Student: The target is methionine--tRNA ligase, possibly just one domain of it: MTFEEILPGLKDKKKYVRTGWGGAENYVQLFDTIEQNGVALEVTPYFLINVSGEGEGFSMWSPTACDVLATDWVEVHD

The starting design is a 68-residue minibinder: SLEAEREAAKEELQAILREYRGGHLHEFFIDPNADGDDYRLHIAKPANVPDEVRDRIRDLLRIVFKKQ

Here is the predicted structure of the unmutated complex.
Amino acid sequence: MTFEEILPGLKDKKKYVRTGWGGAENYVQLFDTIEQNGVALEVTPYFLINVSGEGEGFSMWSPTACDVLATDWVEVHD
Amino acid sequence: SLEAEREAAKEELQAILREYRGGHLHEFFIDPNADGDDYRLHIAKPANVPDEVRDRIRDLLRIVFKKQ
């Protein structure tokens, strides 16, 4: 799928990954809250990328031009 | 009460952020993998946010996320 095609699903907080990422990248997801200590604060939407391995976890993510122009996006299902 | 203090802090925070539209909260990064009270707050630095306003935002976020 193209980035344009996945964007509605991203806005619905669905998970997506590029098949061309041959690394530890599991998915990108949109968030509109920051949660800590059982408290949620509503914020301007942002993306996180989930990564496997010893650096496992979430990091801030922004699409590069390559990501925006990519056609190898696929949905990740739980 | 902690709930009342937390709600008051959220209301003030939203009022400040409406005034400073160039200051996006997504740059107030709280590490989603942080454990406990370990906050990494990165406040957006639009040119029009005075230091005292940024410090107030930081104090309000500490109240919002305060442990029980």

Where do they meet?

Tutor: On the target's strands and adjoining loops. The binder's two helices lie against a stretch that includes target Q36, V39 and L41, while its strands and a nearby loop reach target I34, Y46 and M60, among others. All structures and outcomes here are computed, and none has been confirmed by experiment.

Student: What does the swap V64T do in the binder's second helix?

Tutor: Predicted binding is unchanged. Valine and the similarly sized but more polar threonine both just graze target V39. The starting design remains the current lead.

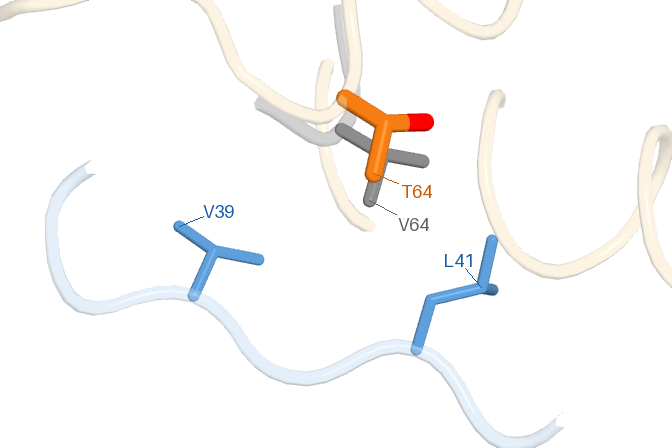
V64T is shown with the old side chain in gray, the new one in orange, and target V39 and L41 in blue. These views use one predicted model apiece and draw its polar contacts as dashes; the text follows the consensus of the predictions, so the two can differ.

Student: And V64I?

Tutor: Predicted affinity increases, and this variant becomes the current lead. Isoleucine still only brushes target V39, but binder K10 now rests against target L41, and binder F65 against target E35. The extra bulk may help indirectly, by adjusting how the helices sit.

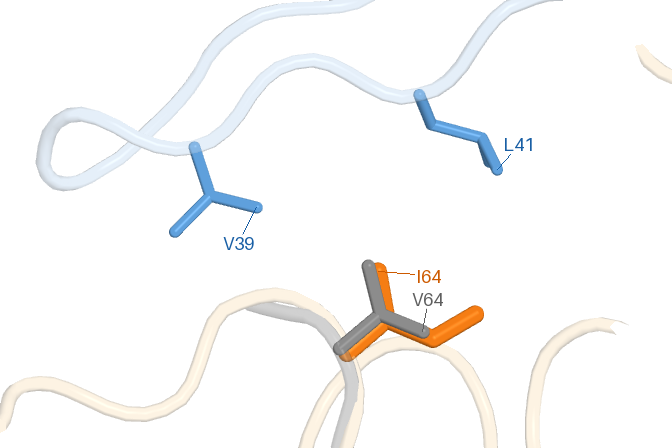
V64I is shown beside target V39 and L41.

Student: What about K10R, in the first helix?

Tutor: It is predicted to be deleterious, so lysine stays. The lysine lies against target L41, whereas the arginine variant cannot be placed reliably on the target. Both are positive, which suggests that charge alone is not enough here.

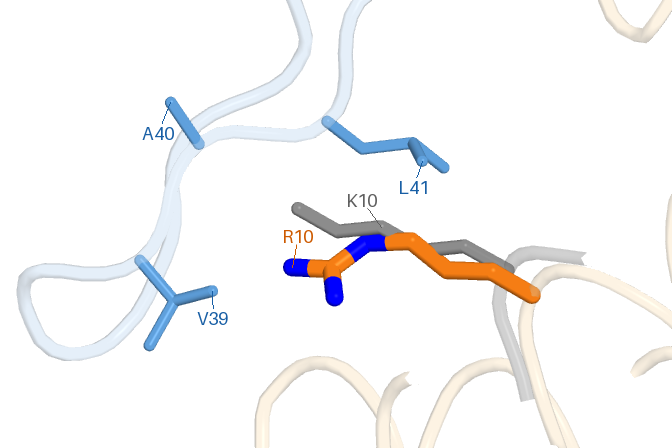
K10R is shown with target V39, A40 and L41.

Student: How does F29M fare, in the first strand?

Tutor: It is predicted to be neutral and is not kept. The phenylalanine touches target M60 and methionine finds no lasting partner, so that contact seems to count for little in this design.

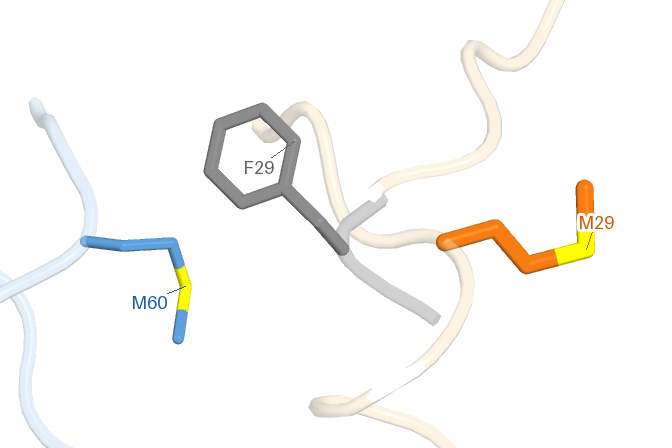
F29M is shown near target M60.

Student: Suppose R18K in the first helix comes with D31I in the first strand?

Tutor: Predicted binding is greatly improved, and both swaps enter the current lead. Binder position 18 makes no stable contact before or after. Neither does the aspartate at 31, but isoleucine nestles against target L48, F58 and M60, a hydrophobic patch that plausibly suits it better than a charge.

The binder also shifts: its F29 meets target Y46, its I30 backbone hydrogen-bonds to that tyrosine, and its P32 reaches target I34, while its F65 leaves target E35. The contacts point to D31I, though this variant alone cannot separate the two swaps.

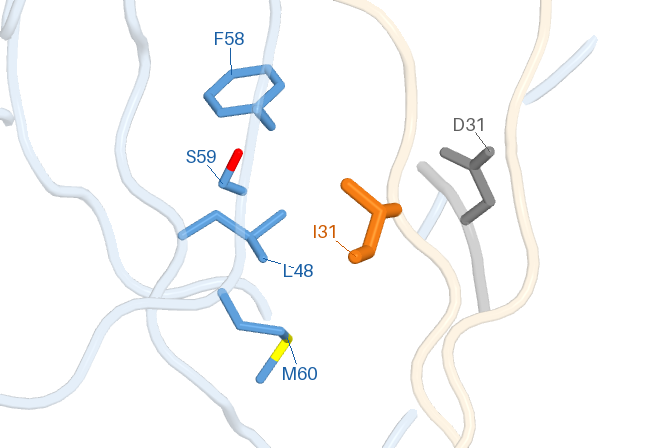
D31I is shown with target L48, F58, S59 and M60.

Student: What happens with K10N?

Tutor: Predicted affinity decreases sharply. With asparagine replacing the lysine that leans on target L41, no dependable binding arrangement emerges. A short polar side chain may lack the reach.

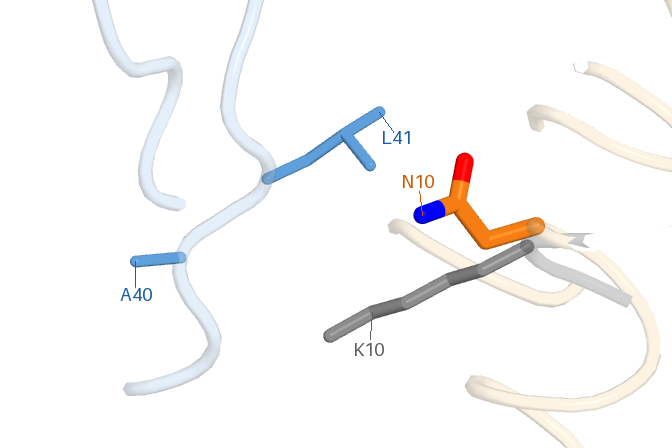
K10N is shown with target A40 and L41, with the variant overlaid on the earlier design's pose.

Student: And P32F, in the first strand?

Tutor: This is predicted to be strongly deleterious. Proline fits against target I34 and L48, while phenylalanine holds on to neither. The binder moves, and its H24 and H26 gain contacts with target T44, but its F29 and I30 lose target Y46 and its I31 loses target L48. The large ring probably cannot fit where the compact proline does.

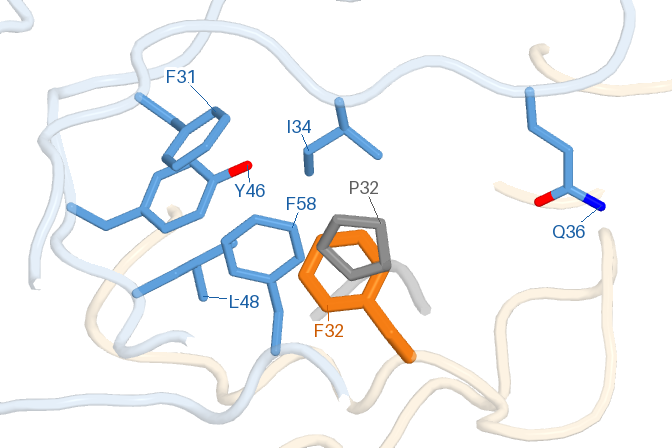
P32F is shown among target F31, I34, Q36, Y46, L48 and F58.

Student: What about G36N, in the loop between the strands, with F65V in the second helix?

Tutor: Predicted binding is greatly reduced. In the current lead, G36 skims target E35 and Q36, while F65 presses against target I34, Q36, V39 and L41 and makes a backbone hydrogen bond to target N37. The variant has no trustworthy placement. Losing the ring is a likely cause, but either swap could contribute.

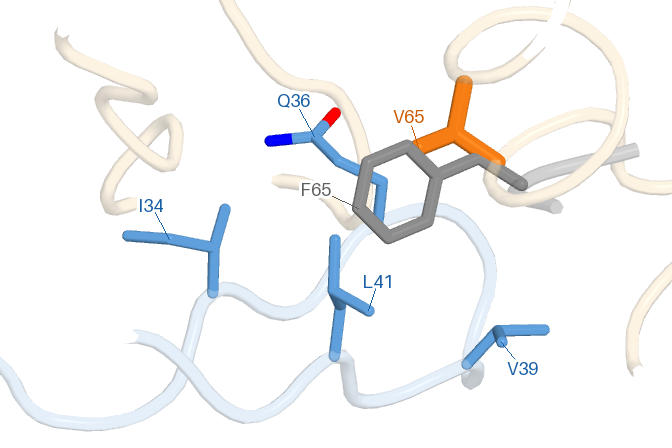
F65V is shown with target I34, Q36, V39 and L41, with the variant overlaid on the earlier design's pose.

Student: And N33I in that loop, with R40H in the second strand?

Tutor: The pair is predicted to be highly deleterious. Binder N33 only grazes target F58, but binder R40 hydrogen-bonds to that residue's backbone. Histidine may be too short to do the same, although the variant's position is too uncertain to tell which swap matters.

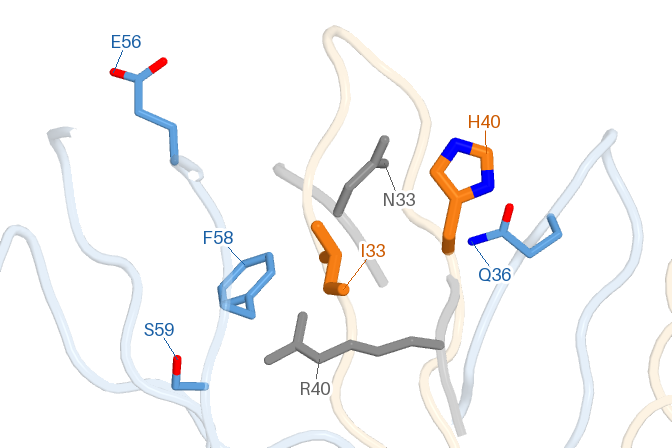
R40H and N33I are shown with target Q36, E56, F58 and S59, with the variant overlaid on the earlier design's pose.

Student: What does K10L do?

Tutor: Predicted affinity decreases steeply, and the binder has no reliable placement. Leucine might seem a natural partner for target L41, yet it fares worse than lysine, as arginine and asparagine do. Perhaps the position needs lysine's combination of a slender, flexible chain and a small charged tip.

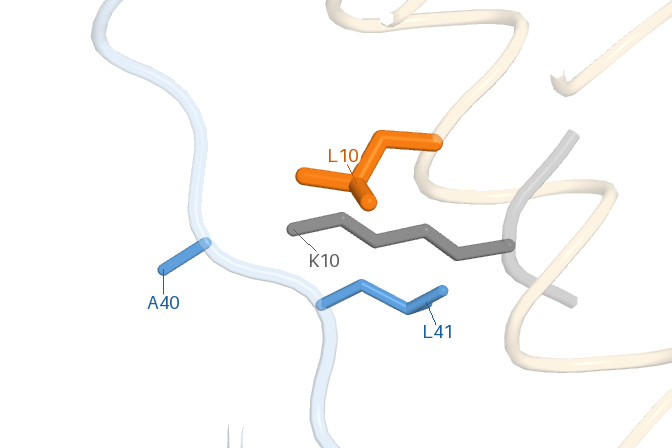
K10L is shown beside target A40 and L41.

Student: How about the loop swaps R21A and L25G, plus H42E in the second strand?

Tutor: Together they leave predicted binding unchanged, so the current lead stands. Binder position 21 loses a faint touch on target T44, and position 25 keeps one. Glutamate at 42 makes less contact with target M60 than histidine does, while binder R40 gains a salt bridge with target E56. The losses and gains may cancel.

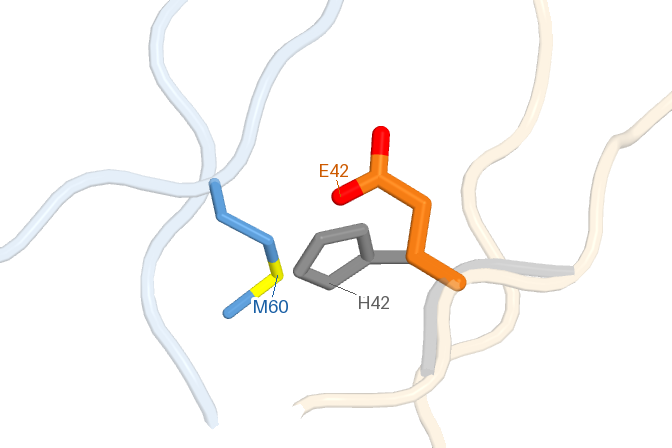
H42E is shown near target M60.

Student: And D37Y, between the strands?

Tutor: Predicted binding is much reduced. Tyrosine lies against target Q36, which the aspartate hardly reaches, but the binder shifts. Its I30 loses the backbone hydrogen bond to target Y46, and its I31 loses target L48 and F58. The local gain apparently costs more valuable contacts.

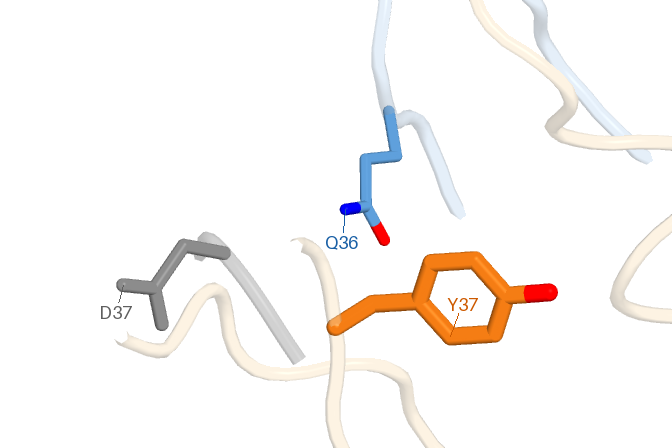
D37Y is shown with target Q36, with the old binder overlaid on the new pose.

Student: What does F65V do alone?

Tutor: It is predicted to be strongly deleterious even without G36N. Of the phenylalanine's target partners, valine keeps only Q36. The binder slips, with its K10 trading target L41 for V39 and its P32 leaving target I34. Valine seems too small to span this surface.

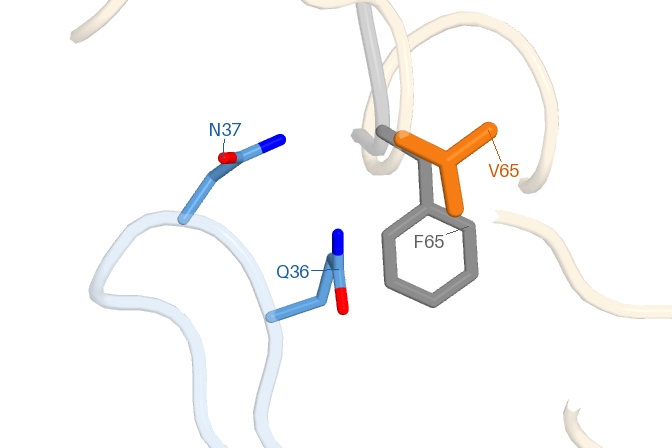
F65V is shown with target Q36 and N37, with the old binder overlaid on the new pose.

Student: What about L25G together with E52A and R58L in the second helix?

Tutor: Predicted affinity increases, and all three join the current lead. Binder position 25 loses its glancing touch on target T44, and binder positions 52 and 58 have no stable target contact either way. The contacts do not explain the gain, and no single swap can be credited.

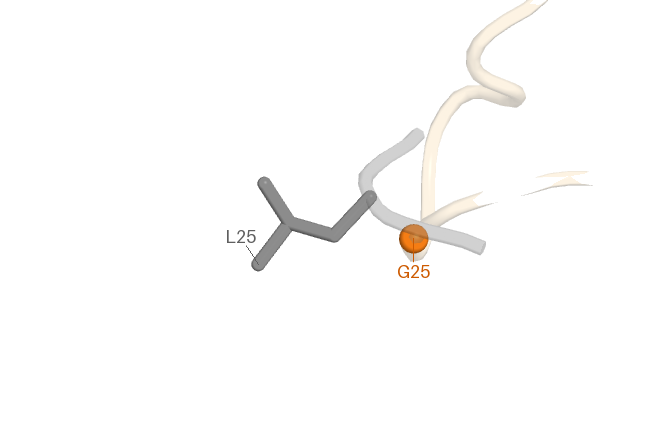
L25G is shown with no target residue close enough to draw.

Student: And R21T with F65M?

Tutor: Predicted binding is greatly reduced. Threonine skims target T44 just as arginine does. Methionine keeps only target Q36, and the binder's K10 leaves target L41 while its K67 leaves target N37. The resemblance to F65V suggests that a flexible chain cannot replace the flat ring, though R21T may contribute.

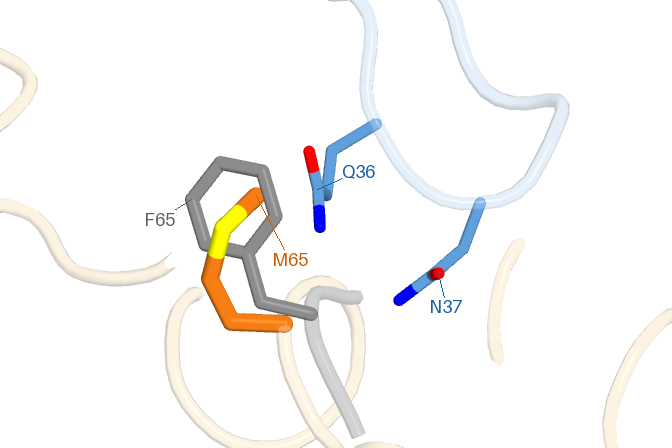
F65M is shown with target Q36 and N37, with the old binder overlaid on the new pose.

Student: How do F29Y, I31D and the loop swap A34G fare together?

Tutor: Predicted affinity decreases by a wide margin. Tyrosine adds contacts with target L48 and S59 and a hydrogen bond to the backbone of target M60. However, aspartate gives up target L48, F58 and M60, glycine loses alanine's backbone hydrogen bond with target E56, and the binder moves. Those losses appear to outweigh whatever tyrosine offers.

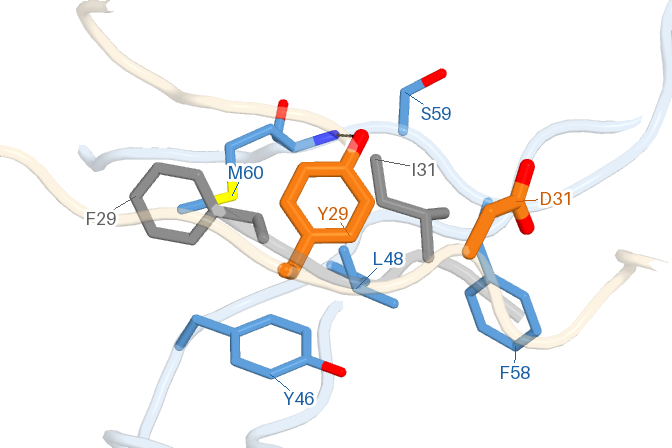
F29Y and I31D are shown with target Y46, L48, F58, S59 and M60.

Student: And I31D by itself?

Tutor: It is predicted to be strongly deleterious, so isoleucine stays. Aspartate again lets go of the hydrophobic patch, and as the binder shifts, its R40 loses the hydrogen bond to target F58 and its H42 leaves target M60. Binder K18 is still present, so this isolates the value of I31. Burying a carboxylate among nonpolar side chains is probably too costly.

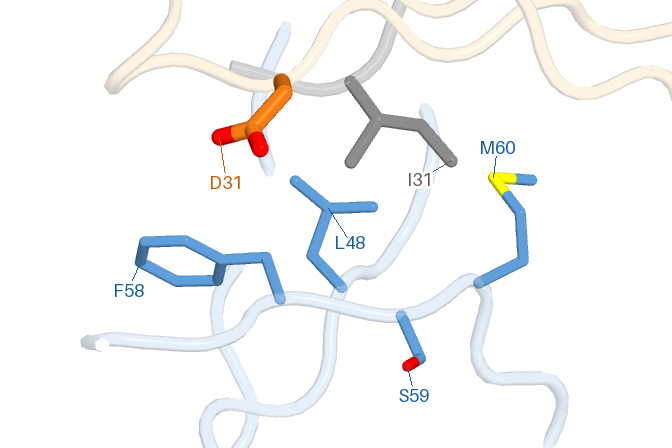
I31D is shown with target L48, F58, S59 and M60.

Student: Which design comes out best overall?

Tutor: The one carrying R18K, L25G, D31I, E52A, R58L and V64I. Its predicted binding is greatly improved over the start, and its interface is modelled with confidence: SLEAEREAAKEELQAILKEYRGGHGHEFFIIPNADGDDYRLHIAKPANVPDAVRDRILDLLRIIFKKQ

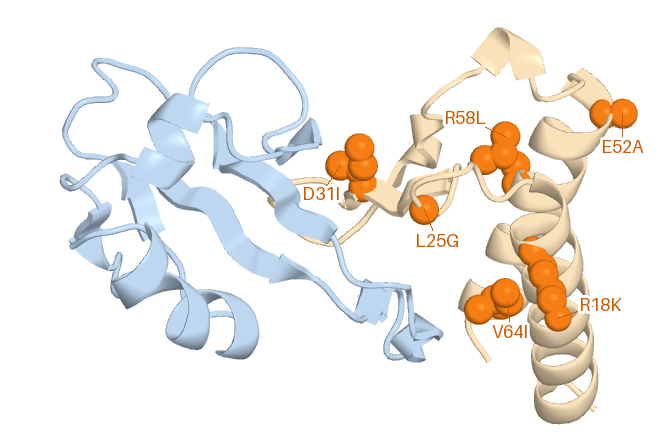
The whole final complex is shown with the target in pale blue, the binder in pale orange, and side chains that differ from the start as orange spheres.

Student: So what does this target want from a binder?

Tutor: The predictions favor two hydrophobic anchors: isoleucine at binder position 31 against target L48, F58 and M60, and phenylalanine at binder position 65 across target I34, Q36, V39 and L41. Around them, they favor a compact proline at binder position 32, lysine at 10 beside target L41, and isoleucine over valine at 64. The best design also holds hydrogen bonds from its I30, A34 and R40 to target Y46, E56 and F58 respectively, though their separate worth is untested.

In the binder, the predictions argue against aspartate at 31, losing the ring at 65, replacing K10, and bulky aromatics at 32 or 37. A new contact is not expected to help if it pulls an anchor off its patch.